# Substitutions in an antibody Fv against an Acb2/Tad1 hairpin domain-containing protein

Target sequence: MTKGEYRVGVTFNPSGDDQVAEIKSAAARLIDLIEGIATHSTSRVAIDDEASRERGRLKALAQTATEEAAMWAVKAATKPNRKEA

Starting Fv, with each chain numbered sequentially: VH: DVQLQESGPSLVKPSQTLSLTCSVTGDSITNGLWSWIRKFPGNRLEYMGYVFSETFIAYNPSLKSRISITRDTSKNQYYLDLNSVTTEDTATYYCANYSGEYWGQGTLVTVSA VL: DIVLTQSPATLSVTPGNSVSLSCRASQSVGNRLHWYQQKSHESPRLLIKAASELMSGIPSRFSGSGSGTDFTLSINSVETEDFGMYFCQQRYNNPKTFGGGTKLEIK

Co-folded model of the target and the binder:
């Protein structure tokens, strides 16, 4: 299980809804692409510079935002009519 | 661009495992969900399941004890294994992407003694 | 499992006339219904997704309507290349299920 799959909860789709599966697979893939972004430059001082720390922070924000977007998108795709709720 | 092609044996004996390969070109199989569907004599279609990853898979409950769908991303292929086949598993087997937009040509598999 | 009932089983039509094919679900599937065409010796071809969204490259004489349990595929002015099998598929619940098909044939 990749980080993206873990964070979006890809195994939880009890009805098997088509659109939920598509949203979750796309979000998991985006989180995994973000995970692959290098956090250090090709500088020979690569282990603790300001740019590396900033890239790490930006990656974390992007992954959180992707997870949140997936949560809202799934909620939108599965929203029942008020009369049926 | 996206093309799918089924391959595997056309004749399988009862109680054996039916194994098929889908070769995908024009896209990486890591980019989507990939399905197996079969068509029985008499024009009845059955959705068998799909794979996205080793932990993101769904199977038709009627097949769950016998079916396995796996992938090999290095070969850009995904596979169907159906265990303990009977003559009732005789069908044309298709691979397709999840949306149903791209299908392979289909391969007839006959289960006969 | 959600059962999809297609009617009629066979529909004979003279080219140039219009037809409607019915698909009824045993419970609501929202708009999660696809329509496929399958001609002899060919793979299924996705015509309509999500009840009414016409796929790129499909002639505009095809259209889909409905939601919930009752769905219709309409073909205005049937052409000779339109003859073959038509299947609906629900994608709301696992397992995804297909209807039994409607055969469109020349009258």
């Amino acid at each position: 299980m990749t980080k993206g799959e873990y964070r979006v909860g890809v195994t939880f789709n009890p009805s098997g809804d088509d659109q939920v599966a598509e949203i979750k697979s796309a979000a998991a893939r985006l989180i995994d692409l973000i995970e692959g972004i290098a956090t250090h430059s090709t500088s020979r001082v690569a282990i603790d510079d300001e740019a590396s720390r900033e890239r790490g922070r930006l990656k974390a924000l992007a992954q959180t935002a992707t997870e949140e977007a997936a949560m809202w998108a799934v909620k939108a795709a599965t929203k029942p009519n008020r009369k049926e709720a | 661009d996206v093309q799918l092609q089924e391959s595997g044996p056309s004749l399988v004996k009862p109680s054996q495992t039916l194994s098929l390969t889908c070769s995908v070109t024009g896209d990486s199989i890591t980019n989507g969900l990939w399905s197996w569907i079969r068509k029985f004599p008499g024009n009845r279609l059955e959705y068998m399941g799909y794979v996205f990853s080793e932990t993101f898979i769904a199977y038709n409950p009627s097949l769950k004890s016998r079916i396995s769908i796996t992938r090999d991303t290095s070969k850009n292929q995904y596979y169907l294994d159906l265990n303990s086949v009977t003559t009732e598993d005789t069908a044309t087997y298709y691979c397709a992407n999840y949306s149903g937009e791209y299908w392979g040509q289909g391969t007839l598999v006959t289960v006969s003694a | 499992d959600i059962v999809l009932t297609q009617s009629p089983a066979t529909l004979s039509v003279t080219p140039g006339n219009s037809v409607s094919l019915s698909c009824r679900a045993s419970q609501s599937v929202g708009n999660r219904l696809h329509w496929y065409q399958q001609k002899s010796h060919e793979s299924p071809r996705l015509l309509i997704k999500a009840a009414s969204e016409l796929m790129s490259g499909i002639p505009s004489r095809f259209s889909g309507s409905g939601s919930g349990t009752d769905f219709t595929l309409s073909i205005n002015s049937v052409e000779t290349e339109d003859f073959g099998m038509y299947f609906c598929q629900q994608r709301y619940n696992n397992p995804k299920t297909f209807g039994g098909g409607t055969k469109l044939e020349i009258k």

All structures and binding effects here are computed, not measured.

## Heavy Y98→F

What happens when this CDR-H3 tyrosine loses its hydroxyl?

The mutant ranks better than the starting design and becomes the reference. Either ring packs against the target's helical D18, A21 and E22, and light K96 now gains a salt bridge to D18. The hydroxyl forms no hydrogen bond with the target, so removing it may spare the cost of burying a polar group.

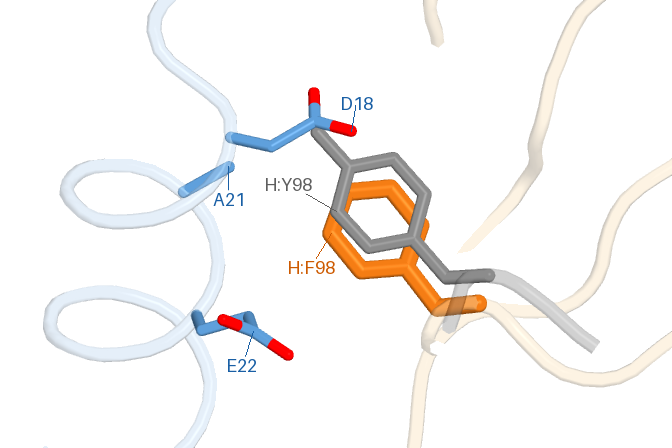
Heavy Y98→F beside target D18, A21 and E22, with the old side chain gray, the new one orange and target residues blue. These views use one predicted model apiece and draw its polar contacts as dashes; a bond that most other predictions lack is treated as absent in the text.

## Light Y92→R

How does arginine compare with tyrosine in CDR-L3?

Computed binding goes up, and this mutant is the new reference. The backbone hydrogen bond to target D17 remains, while arginine adds a salt bridge to D17 and a hydrogen bond to target S15. A positive charge seems to suit this acidic loop.

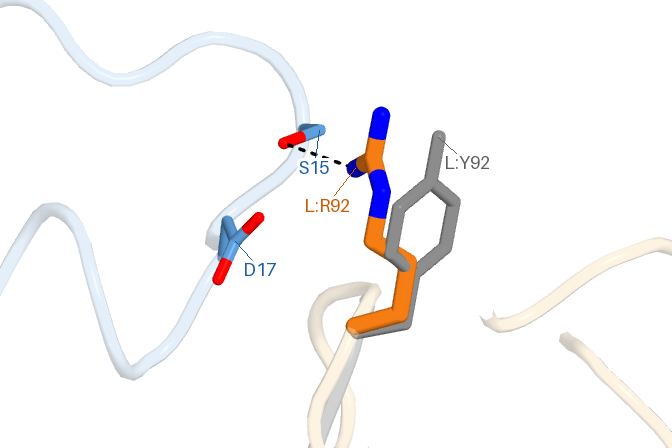
Light Y92→R with target S15 and D17.

## Heavy F56→M + light N94→R

What comes of changing CDR-H2 and CDR-L3 together?

The pair is predicted to strengthen binding, and both substitutions join the reference. Methionine keeps phenylalanine's packing on target V10, A21 and S25 but gives up K24. Light R94 retains the backbone hydrogen bond to target S15 and adds packing on G16. This mutant alone cannot assign the credit.

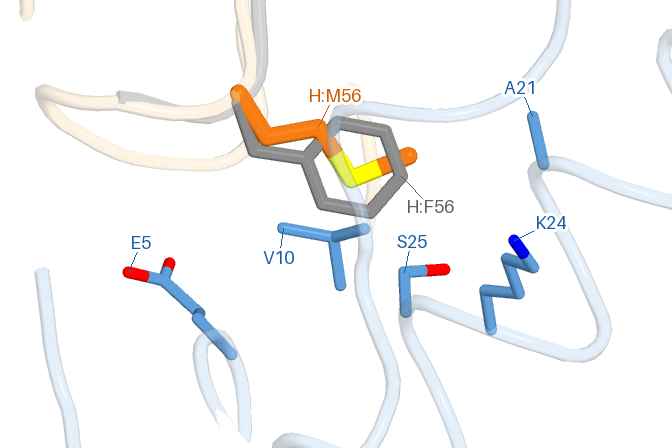
Heavy F56→M with target E5, V10, A21, K24 and S25.

## Heavy A58→E

Does a longer, acidic side chain matter here in CDR-H2?

The mutant ranks about the same, so the reference stands. Alanine has no lasting target contact, and glutamate only grazes target N13 and G16. Light R94 gains a hydrogen bond to the backbone of target P14, without evident benefit.

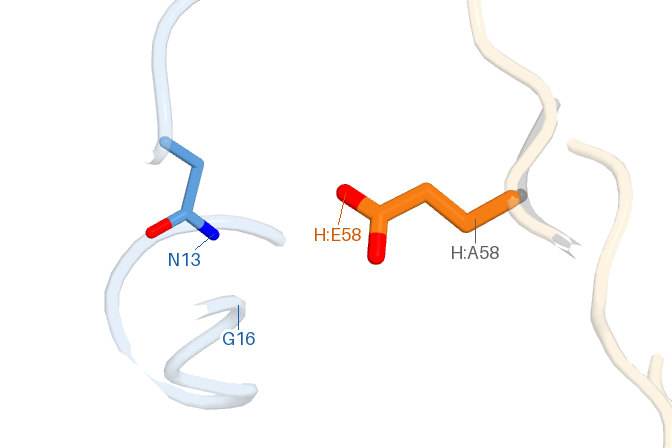
Heavy A58→E with target N13 and G16.

## Light V29→I

What does one more carbon do in CDR-L1?

Computed binding hardly moves, and valine stays. Neither side chain stays in touch with the target, which probably explains the indifference.

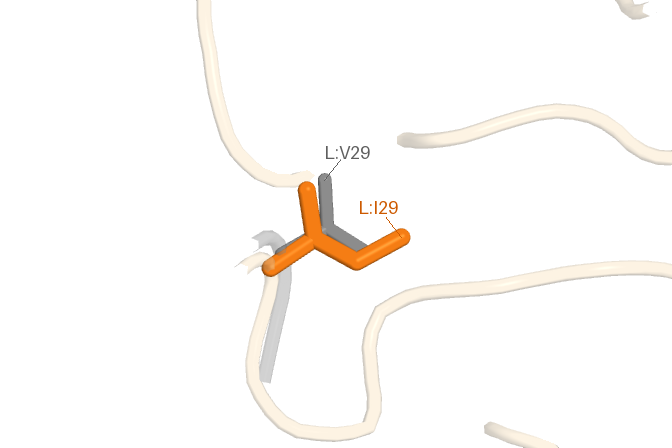
Light V29→I, with no target residue close enough to draw.

## Light G30→S

And what if the neighboring glycine becomes serine?

The ranking is essentially unchanged, so glycine remains. Serine offers a hydroxyl, but like glycine it finds no stable partner on the target.

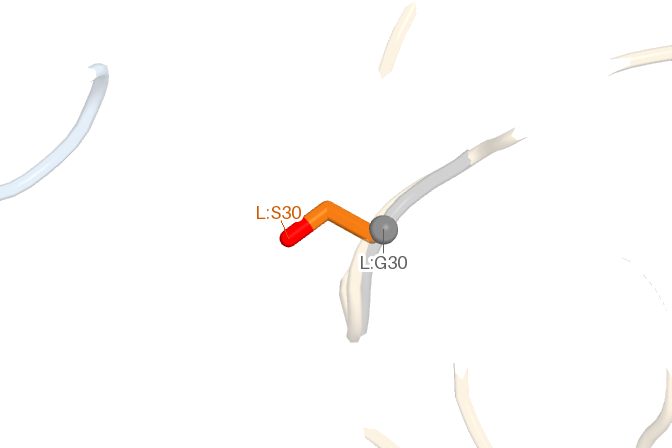
Light G30→S, with no target residue near enough to show.

## Heavy F52→L

How does leucine fare in place of this CDR-H2 ring?

It ranks far worse and is dropped. Phenylalanine packs on both S25 and R29 of the target helix, whereas leucine reaches only S25. Heavy L33 also loses its packing on S25. Hydrophobicity alone appears insufficient without the ring's size and flat shape.

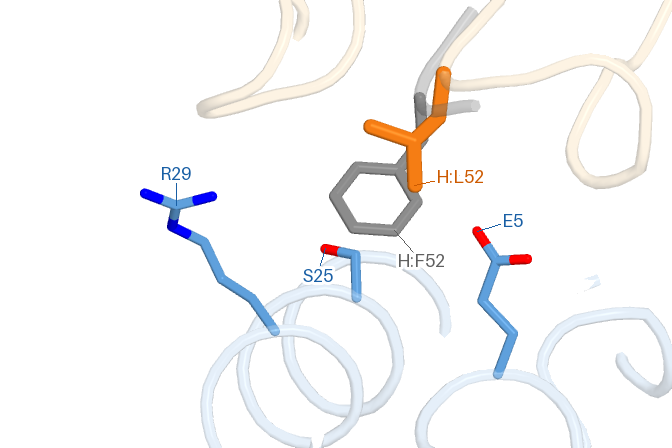
Heavy F52→L with target E5, S25 and R29.

## Heavy E101→A + light G30→S

What follows when a CDR-H3 charge is removed alongside the CDR-L1 serine substitution?

Computed binding stays about level, and neither is kept. Neither position engages the target consistently, before or after, so the lost charge probably matters little to the interface.

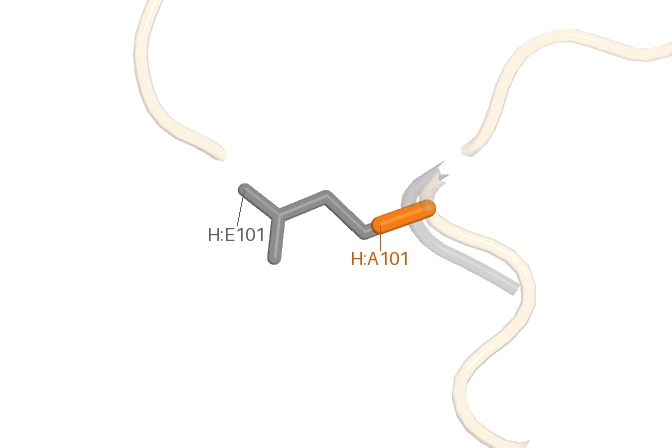
Heavy E101→A, with no target residue close enough to draw.

## Heavy F52→H

What about a smaller, polar ring at heavy position 52?

Histidine is predicted to weaken binding, so phenylalanine stays. It still packs on target S25 and adds a hydrogen bond there, while heavy L33 picks up target E22. The packing on target R29 disappears, however, and the gains apparently do not cover that loss.

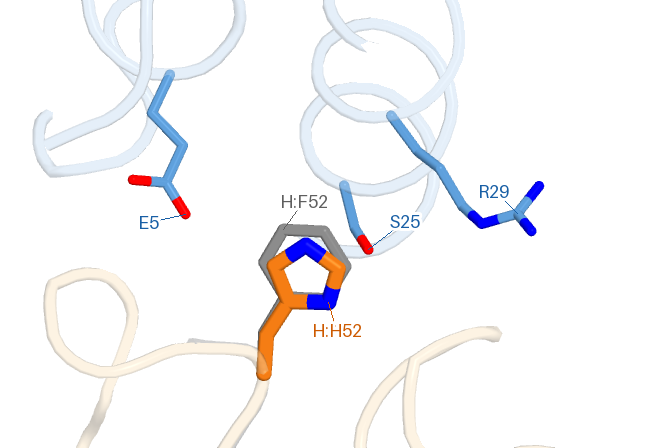
Heavy F52→H with target E5, S25 and R29.

## Heavy A58→E + light N93→K

How does the CDR-H2 glutamate do when paired with a CDR-L3 lysine?

This mutant ranks about level with the reference and is not adopted. Heavy E58 again skims target N13 and G16, and light R94 again bonds to the backbone of target P14. Lysine, like asparagine, merely brushes target S15 and forms no salt bridge.

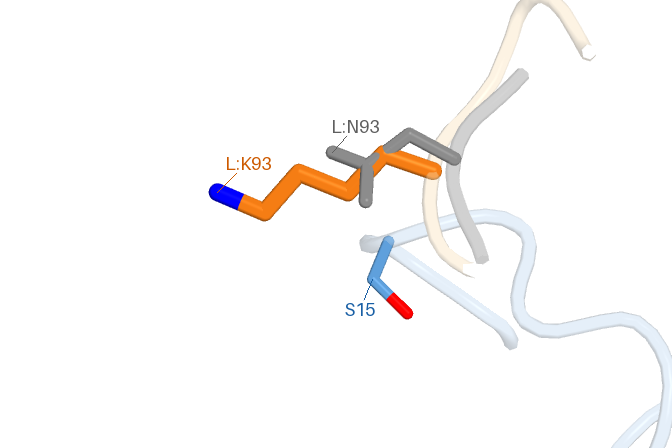
Light N93→K with target S15.

## Heavy M56→R

What does a positive charge do at heavy position 56?

Computed binding goes down sharply, and methionine is retained. Arginine abandons the packing on target V10, A21 and S25 and rests on T11 instead. Heavy F52 gains packing on target E5, but that is not enough. The largely nonpolar patch, which accepts both phenylalanine and methionine, is likely a poor home for a charge.

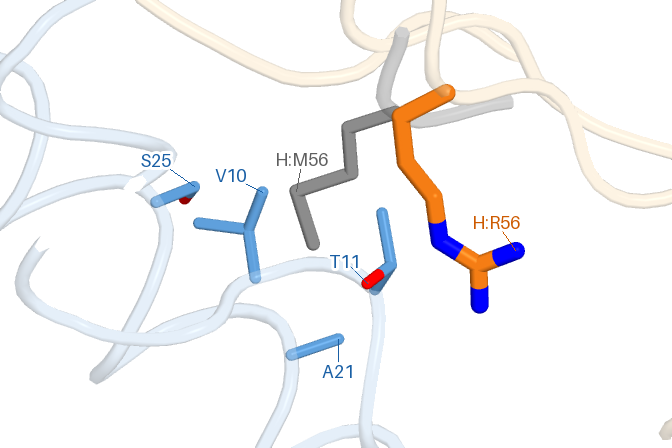
Heavy M56→R with target V10, T11, A21 and S25.

## Light R32→H

How does histidine compare with this CDR-L1 arginine?

The mutant ranks worse and is set aside. Arginine forms a salt bridge with target D17, packs against and hydrogen-bonds to Q19, and bonds to the backbone of A77. Histidine manages only a hydrogen bond to D17, and light R92 loses its bond to target S15. This network seems to need arginine's reach and charge.

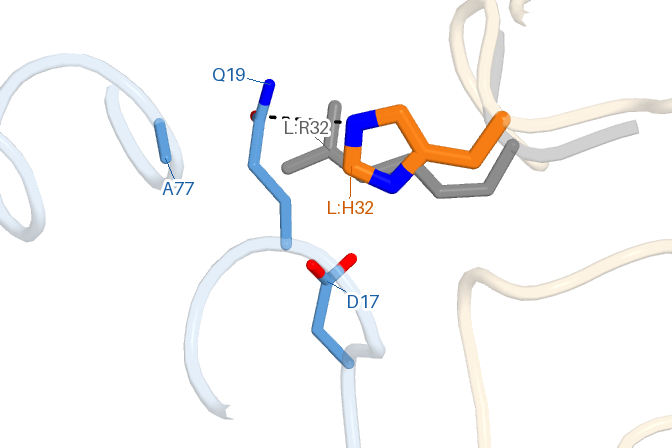
Light R32→H with target D17, Q19 and A77.

## Heavy L33→Q

What is the effect of an amide at this CDR-H1 position?

Glutamine is predicted to weaken binding, so leucine stays. Leucine's packing on target S25 gives way to hydrogen bonds with S25 and the backbone of target A21. These may not repay the cost of stripping water from the amide and losing nonpolar contact.

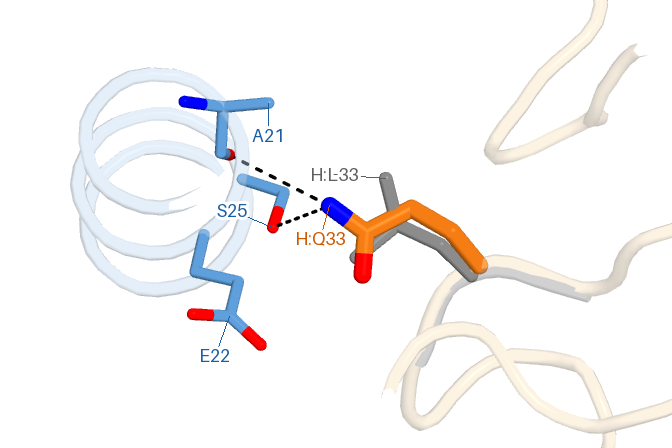
Heavy L33→Q with target A21, E22 and S25.

## Heavy F52→E

How does an acid fare next to target R29?

Computed binding goes down, and the reference is unchanged. Glutamate forms a salt bridge with R29 and a hydrogen bond with target S25, but loses the ring's packing on both and sits near the like-charged target E5. All three replacements for heavy F52 lose packing on R29, suggesting that this contact matters.

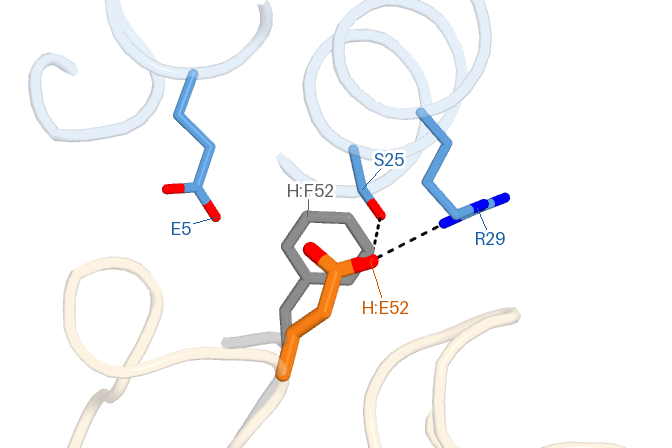
Heavy F52→E with target E5, S25 and R29.

## Light R94→S

What happens when this CDR-L3 side chain is shortened?

The mutant ranks about the same, and arginine remains. Packing on target G16 is lost, but the backbone hydrogen bond to S15 persists. This hints that heavy F56→M drove the earlier paired gain, although it is never tested alone.

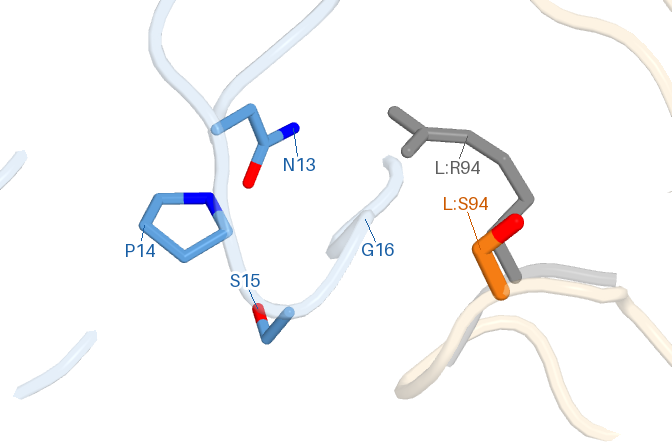
Light R94→S with target N13, P14, S15 and G16.

## Heavy N31→S

How does serine compare with asparagine in CDR-H1?

Computed binding is about unchanged, so asparagine stays. It packs against and hydrogen-bonds to target R29, which serine scarcely reaches. The contacts do not explain why that loss costs so little.

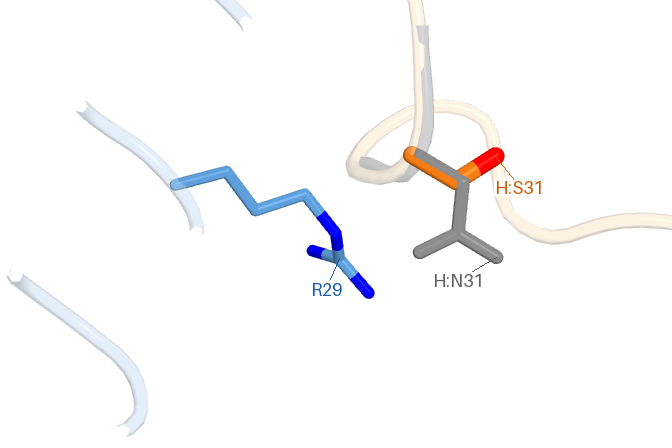
Heavy N31→S with target R29.

## Heavy Y98→F + heavy F56→M + light Y92→R + light N94→R

The best design overall carries these four substitutions and ranks far better than the start, with moderate confidence in its predicted interface.

Final sequence: VH: DVQLQESGPSLVKPSQTLSLTCSVTGDSITNGLWSWIRKFPGNRLEYMGYVFSETMIAYNPSLKSRISITRDTSKNQYYLDLNSVTTEDTATYYCANFSGEYWGQGTLVTVSA VL: DIVLTQSPATLSVTPGNSVSLSCRASQSVGNRLHWYQQKSHESPRLLIKAASELMSGIPSRFSGSGSGTDFTLSINSVETEDFGMYFCQQRRNRPKTFGGGTKLEIK

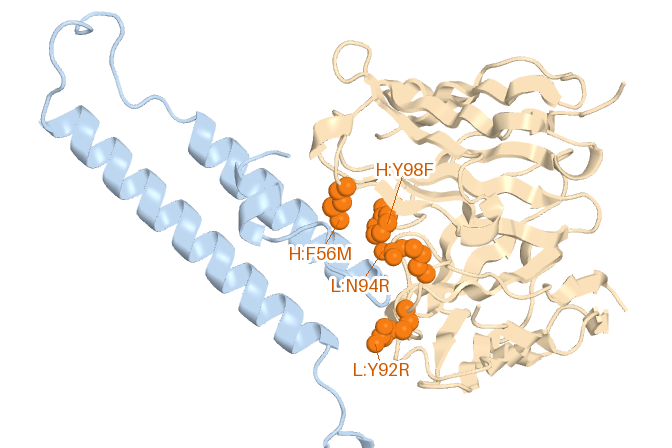
The final complex, with the target pale blue, the binder pale orange and side chains that differ from the start as orange spheres.

## What the predictions favor

Along the target surface from D18 to R29, the predictions favor nonpolar packing from the heavy chain: phenylalanine at 98 and 52, leucine at 33, and methionine at 56, which also covers target V10. Heavy S53 and T55 hydrogen-bond to target E5, though neither is varied.

Around the target's acidic D17 and D18, they favor long, positive light-chain side chains. Light R32 and R92 pair with D17, while light R91 and K96, both untested, pair with D18. Light 94 bonds through its backbone and tolerates serine. The substitutions tried at heavy 31, 58 and 101 and light 29, 30 and 93 make little difference.

The changes to avoid, by these predictions, are replacing the heavy F52 ring, putting arginine at heavy 56, swapping light R32 for histidine, and trading packing on target S25 for hydrogen bonds.